User: Which part of this RidA family protein from Paraburkholderia does the 69-residue minibinder cover, and which substitutions improve it?
Target: MHYGLLIYECVRHVPCSRSKSSRKGSKRAQKLSSPKSLEQKELTMTIQLHNPAGIAPPFSCYSHGASVPADARWLYVSGQVGVTTDGIVPDDPVKQIELAWDNLLAVLADAGMGVTDLVKVDGFITRPDLVPHYRKERERRVAGHAAATTMVIVAGLAEPNLLVEIQAVAAR
Starting binder: GEEDVPPEVLEVFDRFFRLVKRLMESRGYRLVLREVARARARGRPYSYIYLGFFNPEKDRIISFFLYFS

Here is the predicted structure of the unmutated complex.
């Protein structure tokens, strides 16, 4: 008989802080530089998380809603599956889930983004027994960043050996 | 679901649940999720209990995942 206990912590406080953005250091040179408008744009770009008190709180590390300023740069990430760079899909569902997240994060990095830029993450898994594996890996990867999320169990993915697919929306 | 979990494991899960719930509530948390089921990993069956606790003053979630195979 084998057992294990895992404990996850998520601090869902995400500061919507224009003051943090406005604390970008001033130059000793004259402050007439044209980057003032770029600094104003950077100061207003913040993912805002929404968790109204009038409904049940989220039961894990996610938010009921996430909103983005009108001038954000958007990234839409096509569904990522558990495949290696050589085109190999592992039989192990845990490895497929890990690879799908690796591939998702690689797309974020190519766009100059990271996990904290995630606005929405959608997980598609093909069997109910994958739920705890997907939840565990998502909580590990988001590392306290409580984006909006959906997970659904679907009848199948594009190929029979694909067990998980993850699509996402990010913004900075 | 829960009906697929062996009865002796359910007793362990219930004792674990009651202990953790008492401890977390004393720290200002409230239970927001209790999920008990039987699942498979790498072709091997296992049983699990997943507990989610939320502290509204700290805006903090702590989750517990206990499994038996």
């Amino acid at each position: 008989m084998h057992y294990g206990l895992l404990i996850y912590e998520c601090v869902r406080h995400v500061p919507c802080s224009r003051s943090k953005s406005s604390r970008k250091g001033s130059k000793r040179a004259q402050k007439l530089s044209s980057p003032k408008s770029l600094e104003q744009k950077e100061l207003t770009m913040t993912i805002q998380l929404h968790n109204p008190a009038g409904i049940a709180p989220p039961f894990s590390c996610y938010s009921h809603g996430a909103s983005v300023p009108a001038d954000a740069r958007w990234l839409y990430v096509s569904g990522q599956v558990g495949v290696t760079t050589d085109g190999i899909v592992p039989d192990d569902p845990v490895k497929q889930i890990e690879l799908a997240w690796d591939n998702l994060l690689a797309v974020l990095a190519d766009a100059g983004m990271g996990v904290t830029d995630l606005v929405k993450v959608d997980g598609f898994i093909t069997r109910p027994d994958l739920v705890p594996h997907y939840r565990k890996e998502r909580e590990r990867r988001v590392a306290g960043h409580a984006a909006a999320t959906t997970m659904v169990i679907v009848a199948g993915l594009a190929e029979p050996n694909l067990l998980v697919e993850i699509q996402a929306v990010a913004a900075r | 679901g829960e009906e697929d979990v062996p009865p002796e494991v359910l007793e362990v899960f219930d004792r674990f649940f009651r202990l953790v719930k008492r401890l977390m509530e004393s720290r200002g948390y409230r239970l927001v999720l209790r999920e008990v089921a039987r699942a498979r990993a790498r072709g091997r069956p296992y049983s699990y209990i997943y507990l989610g606790f939320f502290n509204p003053e700290k805006d903090r979630i702590i989750s517990f995942f206990l499994y038996f195979s």

Reply: It covers a target strand, His2 to Val11, plus nearby loops around Pro57 to Ser60 and Asp92, and a helical patch from Asp129 to Lys136. The binder's third strand, residues 59 to 69, pairs backbone to backbone with the target strand, while its first two strands reach the loops and helix. The structures are computed, and every change in binding is a prediction, not a measurement. Whether any design really binds is unknown.

User: Take methionine in place of Glu35 on the first strand, with leucine in place of Ile61 and threonine in place of Ser69 on the third. How does that design fare?

Reply: It ranks lower, so the starting design remains the running best. There, the binder's Glu35 forms a salt bridge with the target's Arg135, Ile61 lies against Arg12 and Ser60, and the backbones of Ile61 and Ser69 pair with Cys10 and His2. The new complex is modelled too uncertainly to read its contacts. Methionine has no charge to offer Arg135, which may contribute, but the three substitutions cannot be separated.

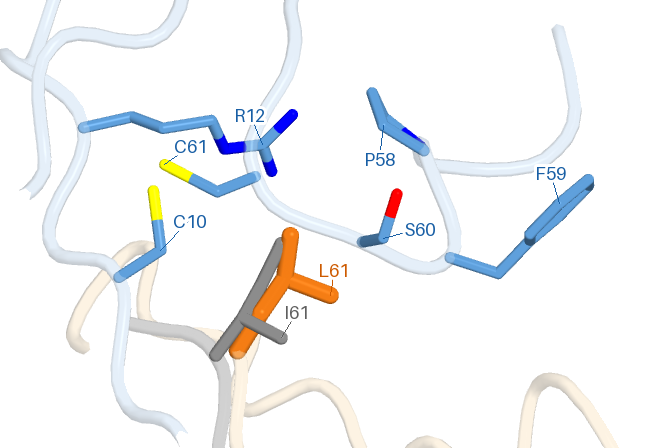
Leucine in place of Ile61, with the old side chain gray, the new one orange and target residues including Cys10, Arg12 and Ser60 blue. The close-ups each come from a single predicted structure, whose polar contacts are dashed; only those that persist from model to model count as bonds in the text.

User: From the same starting design, what about glycine in place of Ala39, serine in place of Arg60 and leucine in place of Phe65?

Reply: This one ranks about level, and the running best is unchanged. Glycine only grazes the target's Asp129, and serine gives up the salt bridge between Arg60 and Glu9. Leucine keeps its place against Leu6 and Pro132, along with the backbone pairing to Leu6. Elsewhere, the binder's Tyr46 and Ile61 pick up contact with Pro132 and Pro58, which may offset the losses.

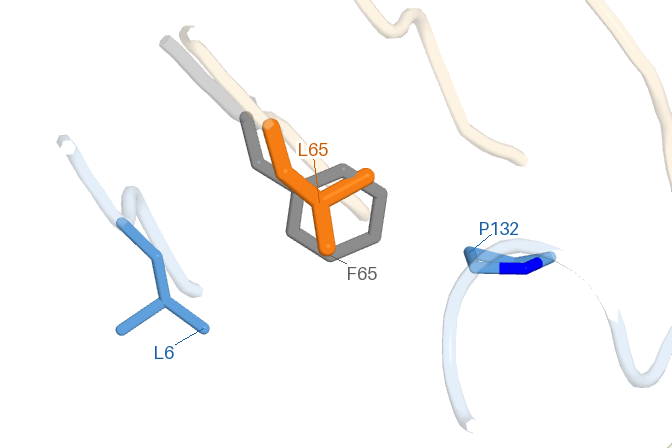
Leucine in place of Phe65, beside the target's Leu6 and Pro132.

User: Next, asparagine in place of Phe16 on the helix, tryptophan in place of Arg30 on the first strand and histidine in place of Phe65?

Reply: A predicted loss, so the starting design still leads. Before the change, Phe16 rests on the target's Leu5, Phe65 covers Leu6 and Pro132, and Arg30 comes only lightly near Pro57. Contacts in the new design cannot be read with confidence. Asparagine and histidine are more polar than phenylalanine, so they probably suit these greasy leucines less well, though the tryptophan may also matter.

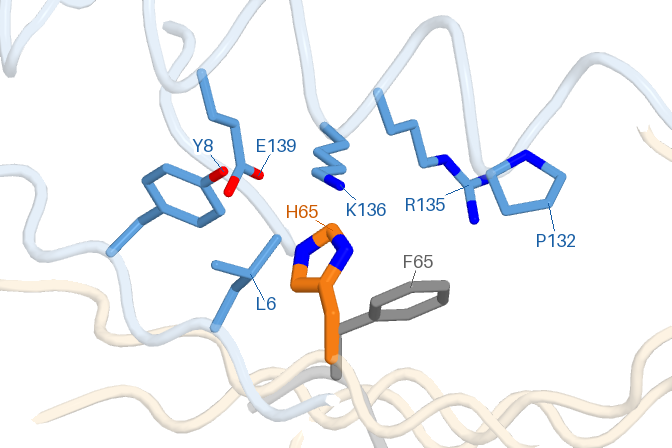
Histidine in place of Phe65, with the target's Leu6, Pro132 and Lys136 among the residues drawn.

User: And phenylalanine in place of both Leu33 and Leu66, with valine in place of Ala39?

Reply: That design ranks higher and becomes the running best. Phe33 keeps the target's Phe59 and adds Arg135. Phe66 still touches Leu5 and now reaches Tyr3 and Gly4. Val39 moves off Asp129 and onto Pro132, while the binder's Phe54 loses Arg12. The larger aromatic rings plausibly cover more of the target, but the gain belongs to the trio.

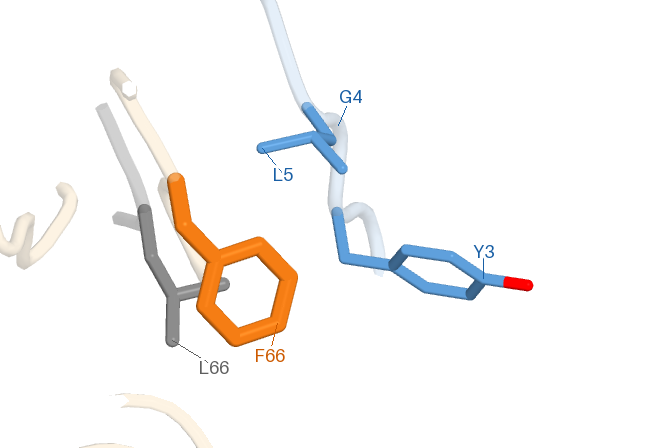
Phenylalanine in place of Leu66, near the target's Tyr3, Gly4 and Leu5.

User: Building on that, try alanine in place of Val39, aspartate in place of Ala41 and valine in place of Ile61. Stronger or weaker?

Reply: These three together are predicted to strengthen binding, and the design is carried forward. Yet the contacts do not clearly explain why. Ala39 merely brushes Asp129 and Pro132, Asp41 stays against His133, and Val61 keeps Ser60 and its backbone pairing with Cys10 but gives up Arg12 and Pro58. Among the other changes, the backbone of Arg40 gains a hydrogen bond to the target's His133.

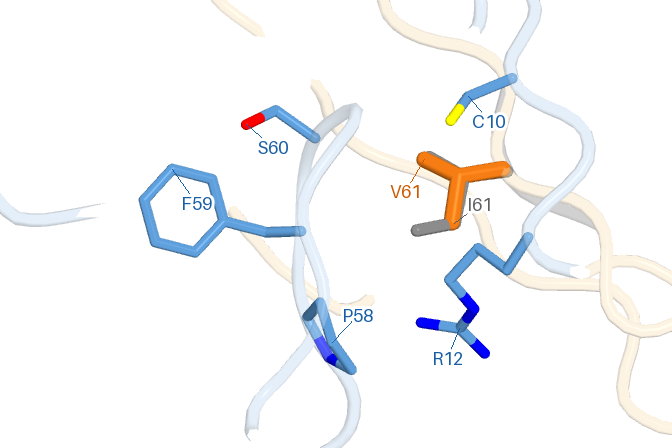
Valine in place of Ile61, with the target's Cys10, Arg12, Pro58 and Ser60 among the residues drawn.

User: Now lysine in place of Arg40, leucine in place of Phe65 and tyrosine in place of Phe68, near the end of the third strand?

Reply: No clear change in predicted binding, so the running best stays. Lys40 keeps the hydrogen bond to His133, as one might expect when the binder's backbone makes it. Leu65 holds Leu6 but loses Pro132 and Lys136, and Tyr68 holds Met1 but loses Tyr3. The swaps preserve charge at 40 and mostly greasy character at 65 and 68, which may be why little changes.

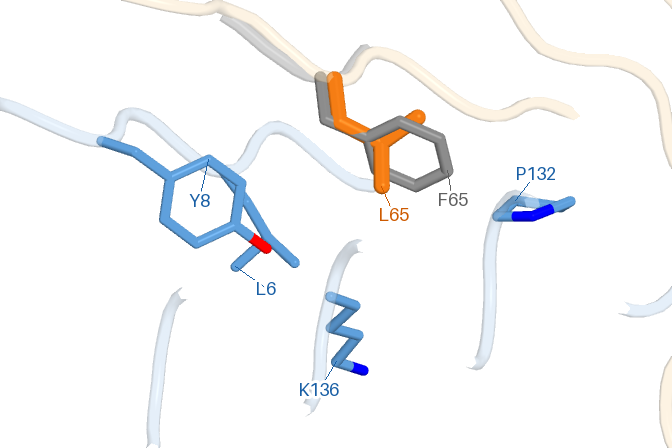
Leucine in place of Phe65, with the target's Leu6, Pro132 and Lys136 among the residues drawn.

User: What if tyrosine replaces both Arg60 and Val61, and isoleucine replaces Ser63, all on the third strand?

Reply: The design ranks far lower and is dropped. In the running best, Arg60 forms a salt bridge with the target's Glu9, and Val61 lies against Ser60. Ser63 pairs by backbone with Tyr8, and its side chain hydrogen-bonds to the backbone of Phe59. The new arrangement is too uncertain to compare contact by contact. Isoleucine's side chain cannot form that hydrogen bond, a likely cost, though not one that can be isolated here.

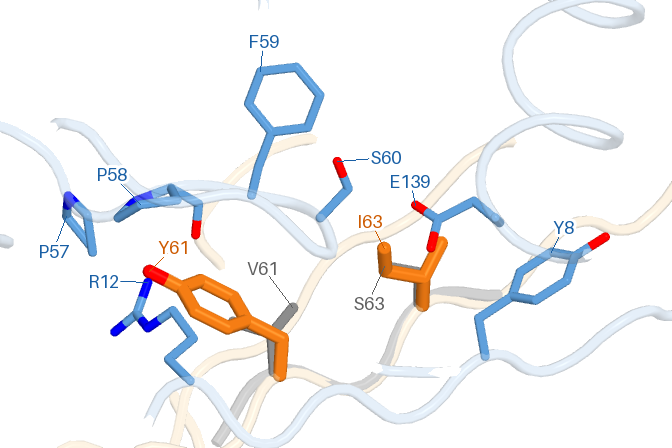
Tyrosine in place of Val61 and isoleucine in place of Ser63, laid onto the earlier design's pose near the target's Tyr8, Phe59 and Ser60.

User: Then phenylalanine in place of Tyr50 on the second strand, again with leucine in place of Phe65 and tyrosine in place of Phe68?

Reply: There is a predicted gain, and this becomes the running best. Phe50 gives up a hydrogen bond to the target's Glu139, but keeps Phe59 and Arg135 and adds Tyr8. Leu65 again keeps only Leu6, while Tyr68 now touches Met1, His2 and Tyr3. The changes at 65 and 68 made no clear difference alongside Lys40, so Phe50 is a likely contributor, though not a proven one.

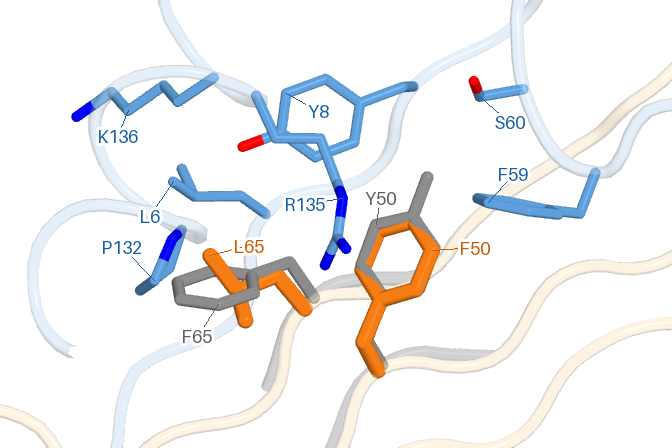
Phenylalanine in place of Tyr50 and leucine in place of Phe65, with the target's Leu6, Tyr8, Phe59 and Arg135 among the residues drawn.

User: How about alanine in place of Asp41, phenylalanine in place of Leu65 and methionine in place of Tyr68?

Reply: It ranks lower, leaving the running best as it was. Ala41 removes a negative charge close to the target's Asp92, but only skims His133. Phe65 recovers Pro132, while Met68 touches Met1 and loses His2 and Tyr3. Methionine lacks tyrosine's aromatic ring, which may explain its shorter reach; its share of the loss is unknown.

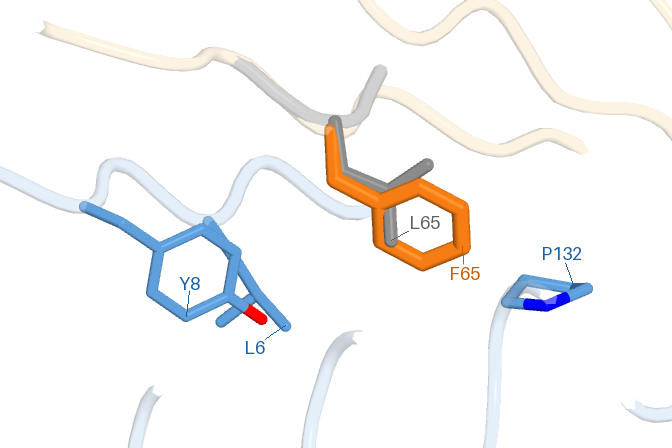
Phenylalanine in place of Leu65, near the target's Leu6, Tyr8 and Pro132.

User: Consider arginine in place of Ala39, histidine in place of Tyr46 and threonine in place of Arg60.

Reply: Predicted binding weakens greatly, and the running best holds. The modelled binder shifts on the target: Arg39 now forms a salt bridge with Asp117 and sits near the like-charged Arg172, while His46 only skims Leu43. Thr60 still touches Glu9, without a salt bridge. Glu35 loses its salt bridge with Arg135. A long, charged arginine may not fit where small Ala39 sat, but any of the three could contribute.

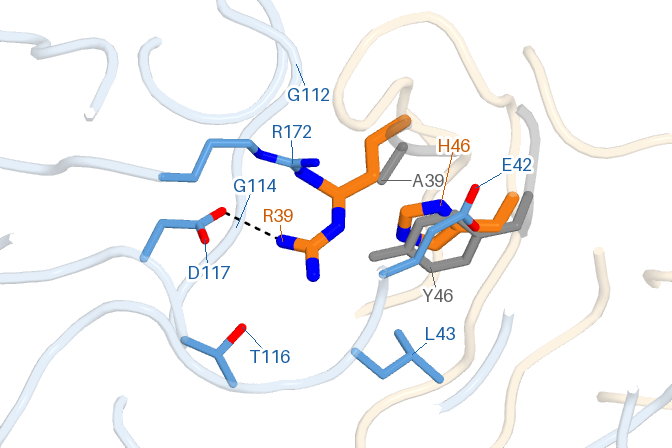
Arginine in place of Ala39 and histidine in place of Tyr46, with the old binder laid onto the new pose near the target's Leu43, Asp117 and Arg172.

User: Lysine in place of Arg40 once more, now with aspartate in place of Ser47 on the second strand and glutamate in place of Pro56 in a loop?

Reply: This design ranks higher and is the new running best. Lys40 keeps both its contact with the target's Asp129 and its backbone hydrogen bond to His133. Residues 47 and 56 have no lasting contact with the target before or after. Tyr46 trades a hydrogen bond to His133 for contact with Pro132, and Leu65 gains Lys136. These modest shifts do not settle where the gain comes from.

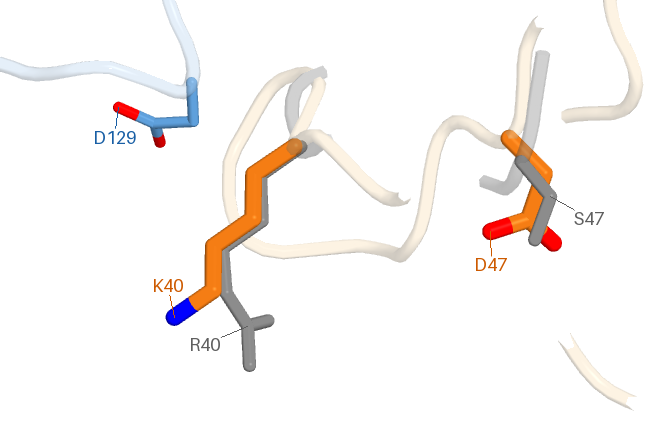
Lysine in place of Arg40 and aspartate in place of Ser47, with the target's Asp129.

User: Away from the interface, what do aspartate in place of Glu8 and lysine in place of both Arg34 and Arg38 do?

Reply: Very little: the design ranks about the same, and the running best is kept. None of these residues touches the target steadily, before or after. Each substitution also preserves the sign of the charge, which fits the small effect.

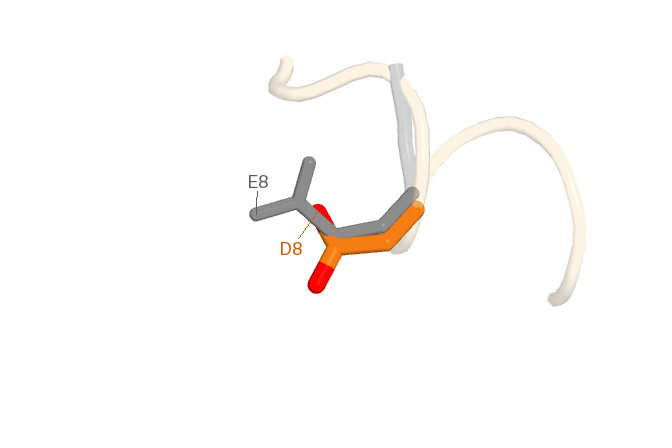
Aspartate in place of Glu8, with no target residue close enough to be drawn.

User: Suppose Arg34 stays, but aspartate replaces both Glu8 and Ala37, and lysine replaces Arg38?

Reply: That ranks far lower, so it is not carried forward. Aspartate at 8 and lysine at 38 were harmless in the previous trio, so suspicion falls on Asp37. Still, none of the three positions has a lasting target contact, and the contacts offer no explanation.

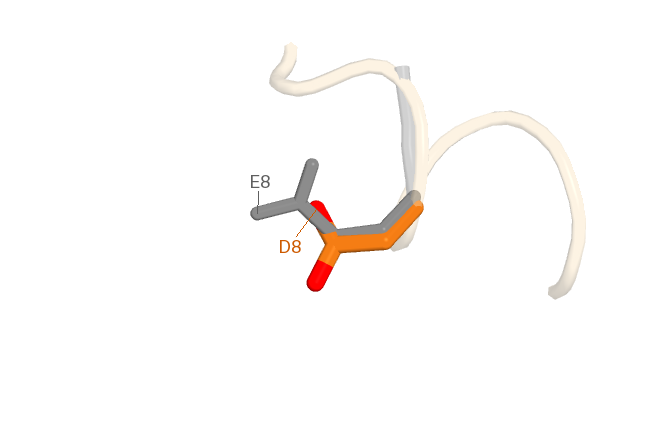
Aspartate in place of Glu8, with no target residue nearby to draw.

User: And with Glu8 kept, lysine in place of Arg34 and Arg38, plus aspartate in place of Ala37?

Reply: Again a large predicted loss, and the running best remains. Both lysines were tolerated together earlier, which points more firmly to Asp37. The substituted residues do not touch the target, but Tyr46 loses Pro132 and Leu65 loses Lys136. A new charge at 37 may disturb the binder itself; that is an inference, not something the contacts show.

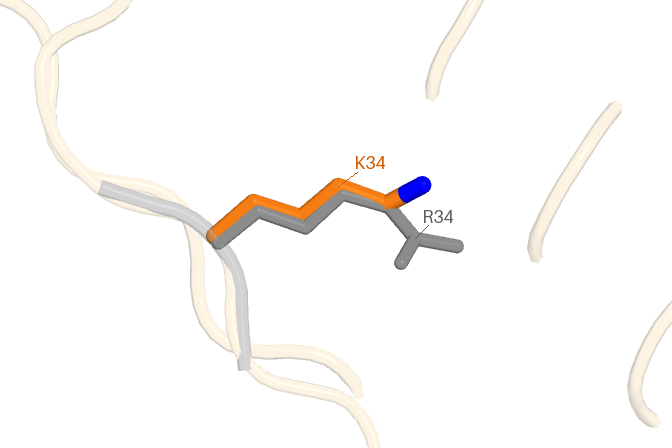
Lysine in place of Arg34, with no target residue within drawing distance.

User: Back at the interface, what about arginine in place of Tyr46, tryptophan in place of Phe66 and glutamine in place of Ser69?

Reply: The design ranks far lower, and the running best stands. Arg46 leaves Pro132 and His133, only grazing His2 and Tyr3. Trp66 keeps Leu5 but loses Tyr3 and Gly4. Gln69 touches Tyr3 but gives up its backbone pairing with His2. Tryptophan may be too bulky for the place phenylalanine fills, though the blame is shared.

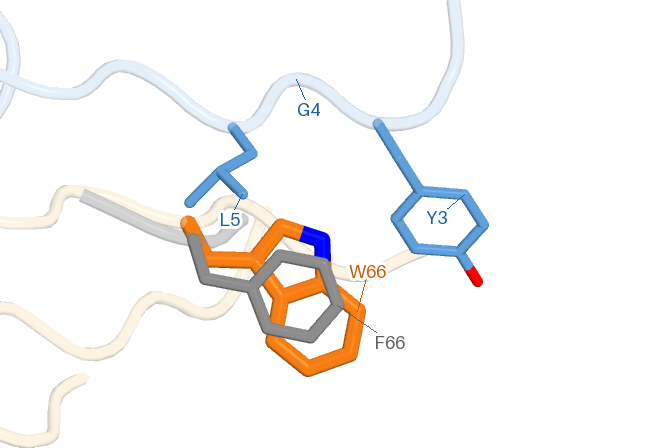
Tryptophan in place of Phe66, near the target's Tyr3, Gly4 and Leu5.

User: Isoleucine in place of Phe13 on the helix, aspartate in place of Glu35 and glutamate in place of Ala39?

Reply: Binding is predicted to weaken, so the running best is retained. Ile13 loses the target's Tyr3, while Asp35 preserves the salt bridge with Arg135. Glu39 still touches Asp129 and Pro132, but it places a negative charge beside Asp129, a plausible source of repulsion. No single substitution can be held responsible.

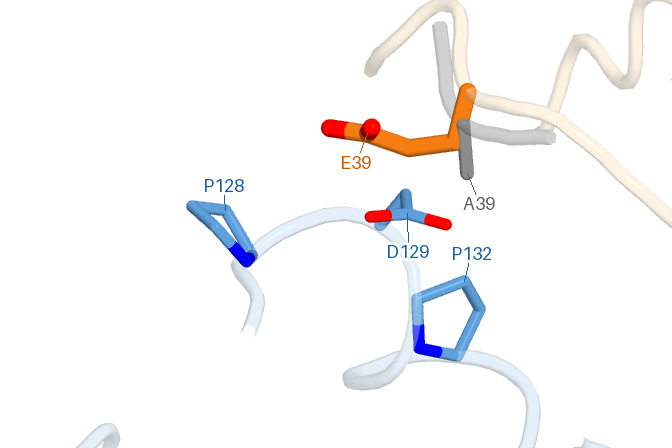
Glutamate in place of Ala39, near the target's Pro128, Asp129 and Pro132.

User: Which design is best overall, and what does this target want from a binder?

Reply: The best is the design that brought in Lys40, Asp47 and Glu56, and it ranks far higher than the start.
Final binder: GEEDVPPEVLEVFDRFFRLVKRLMESRGYRLVFREVARAKDRGRPYDYIFLGFFNEEKDRVISFLFYYS

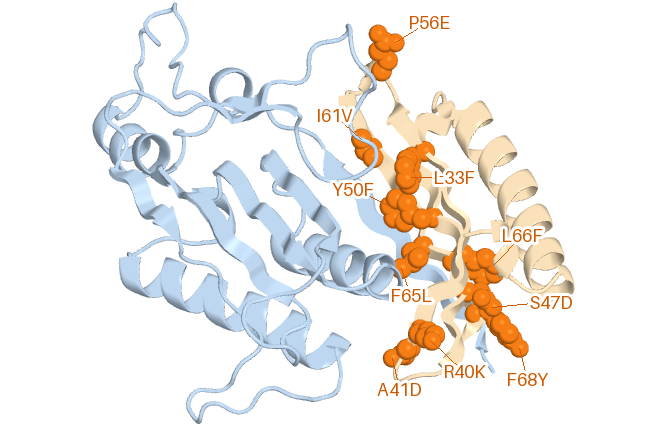
The whole final complex, with the target pale blue, the binder pale orange and the side chains that differ from the start as orange spheres.

The predictions favor a third strand that stays paired with the target's His2 to Arg12. On it, they favor valine or isoleucine at 61, serine at 63 and 69, phenylalanine at 66 and an aromatic at 68. Position 65 accepts leucine or phenylalanine; histidine appears only in a losing trio. Arg60 offers a salt bridge to Glu9, though serine there once cost nothing clear.

Around the loops and helix, they favor phenylalanine at 33 and 50, tyrosine at 46, glutamate at 35 facing Arg135, and a small, uncharged residue at 39. Either arginine or lysine serves at 40. On the helix, Phe13 and Phe16 are best kept greasy and aromatic. Most of these lessons come from combined substitutions, so they remain tentative. The clearest warning lies off the interface: avoid aspartate at 37.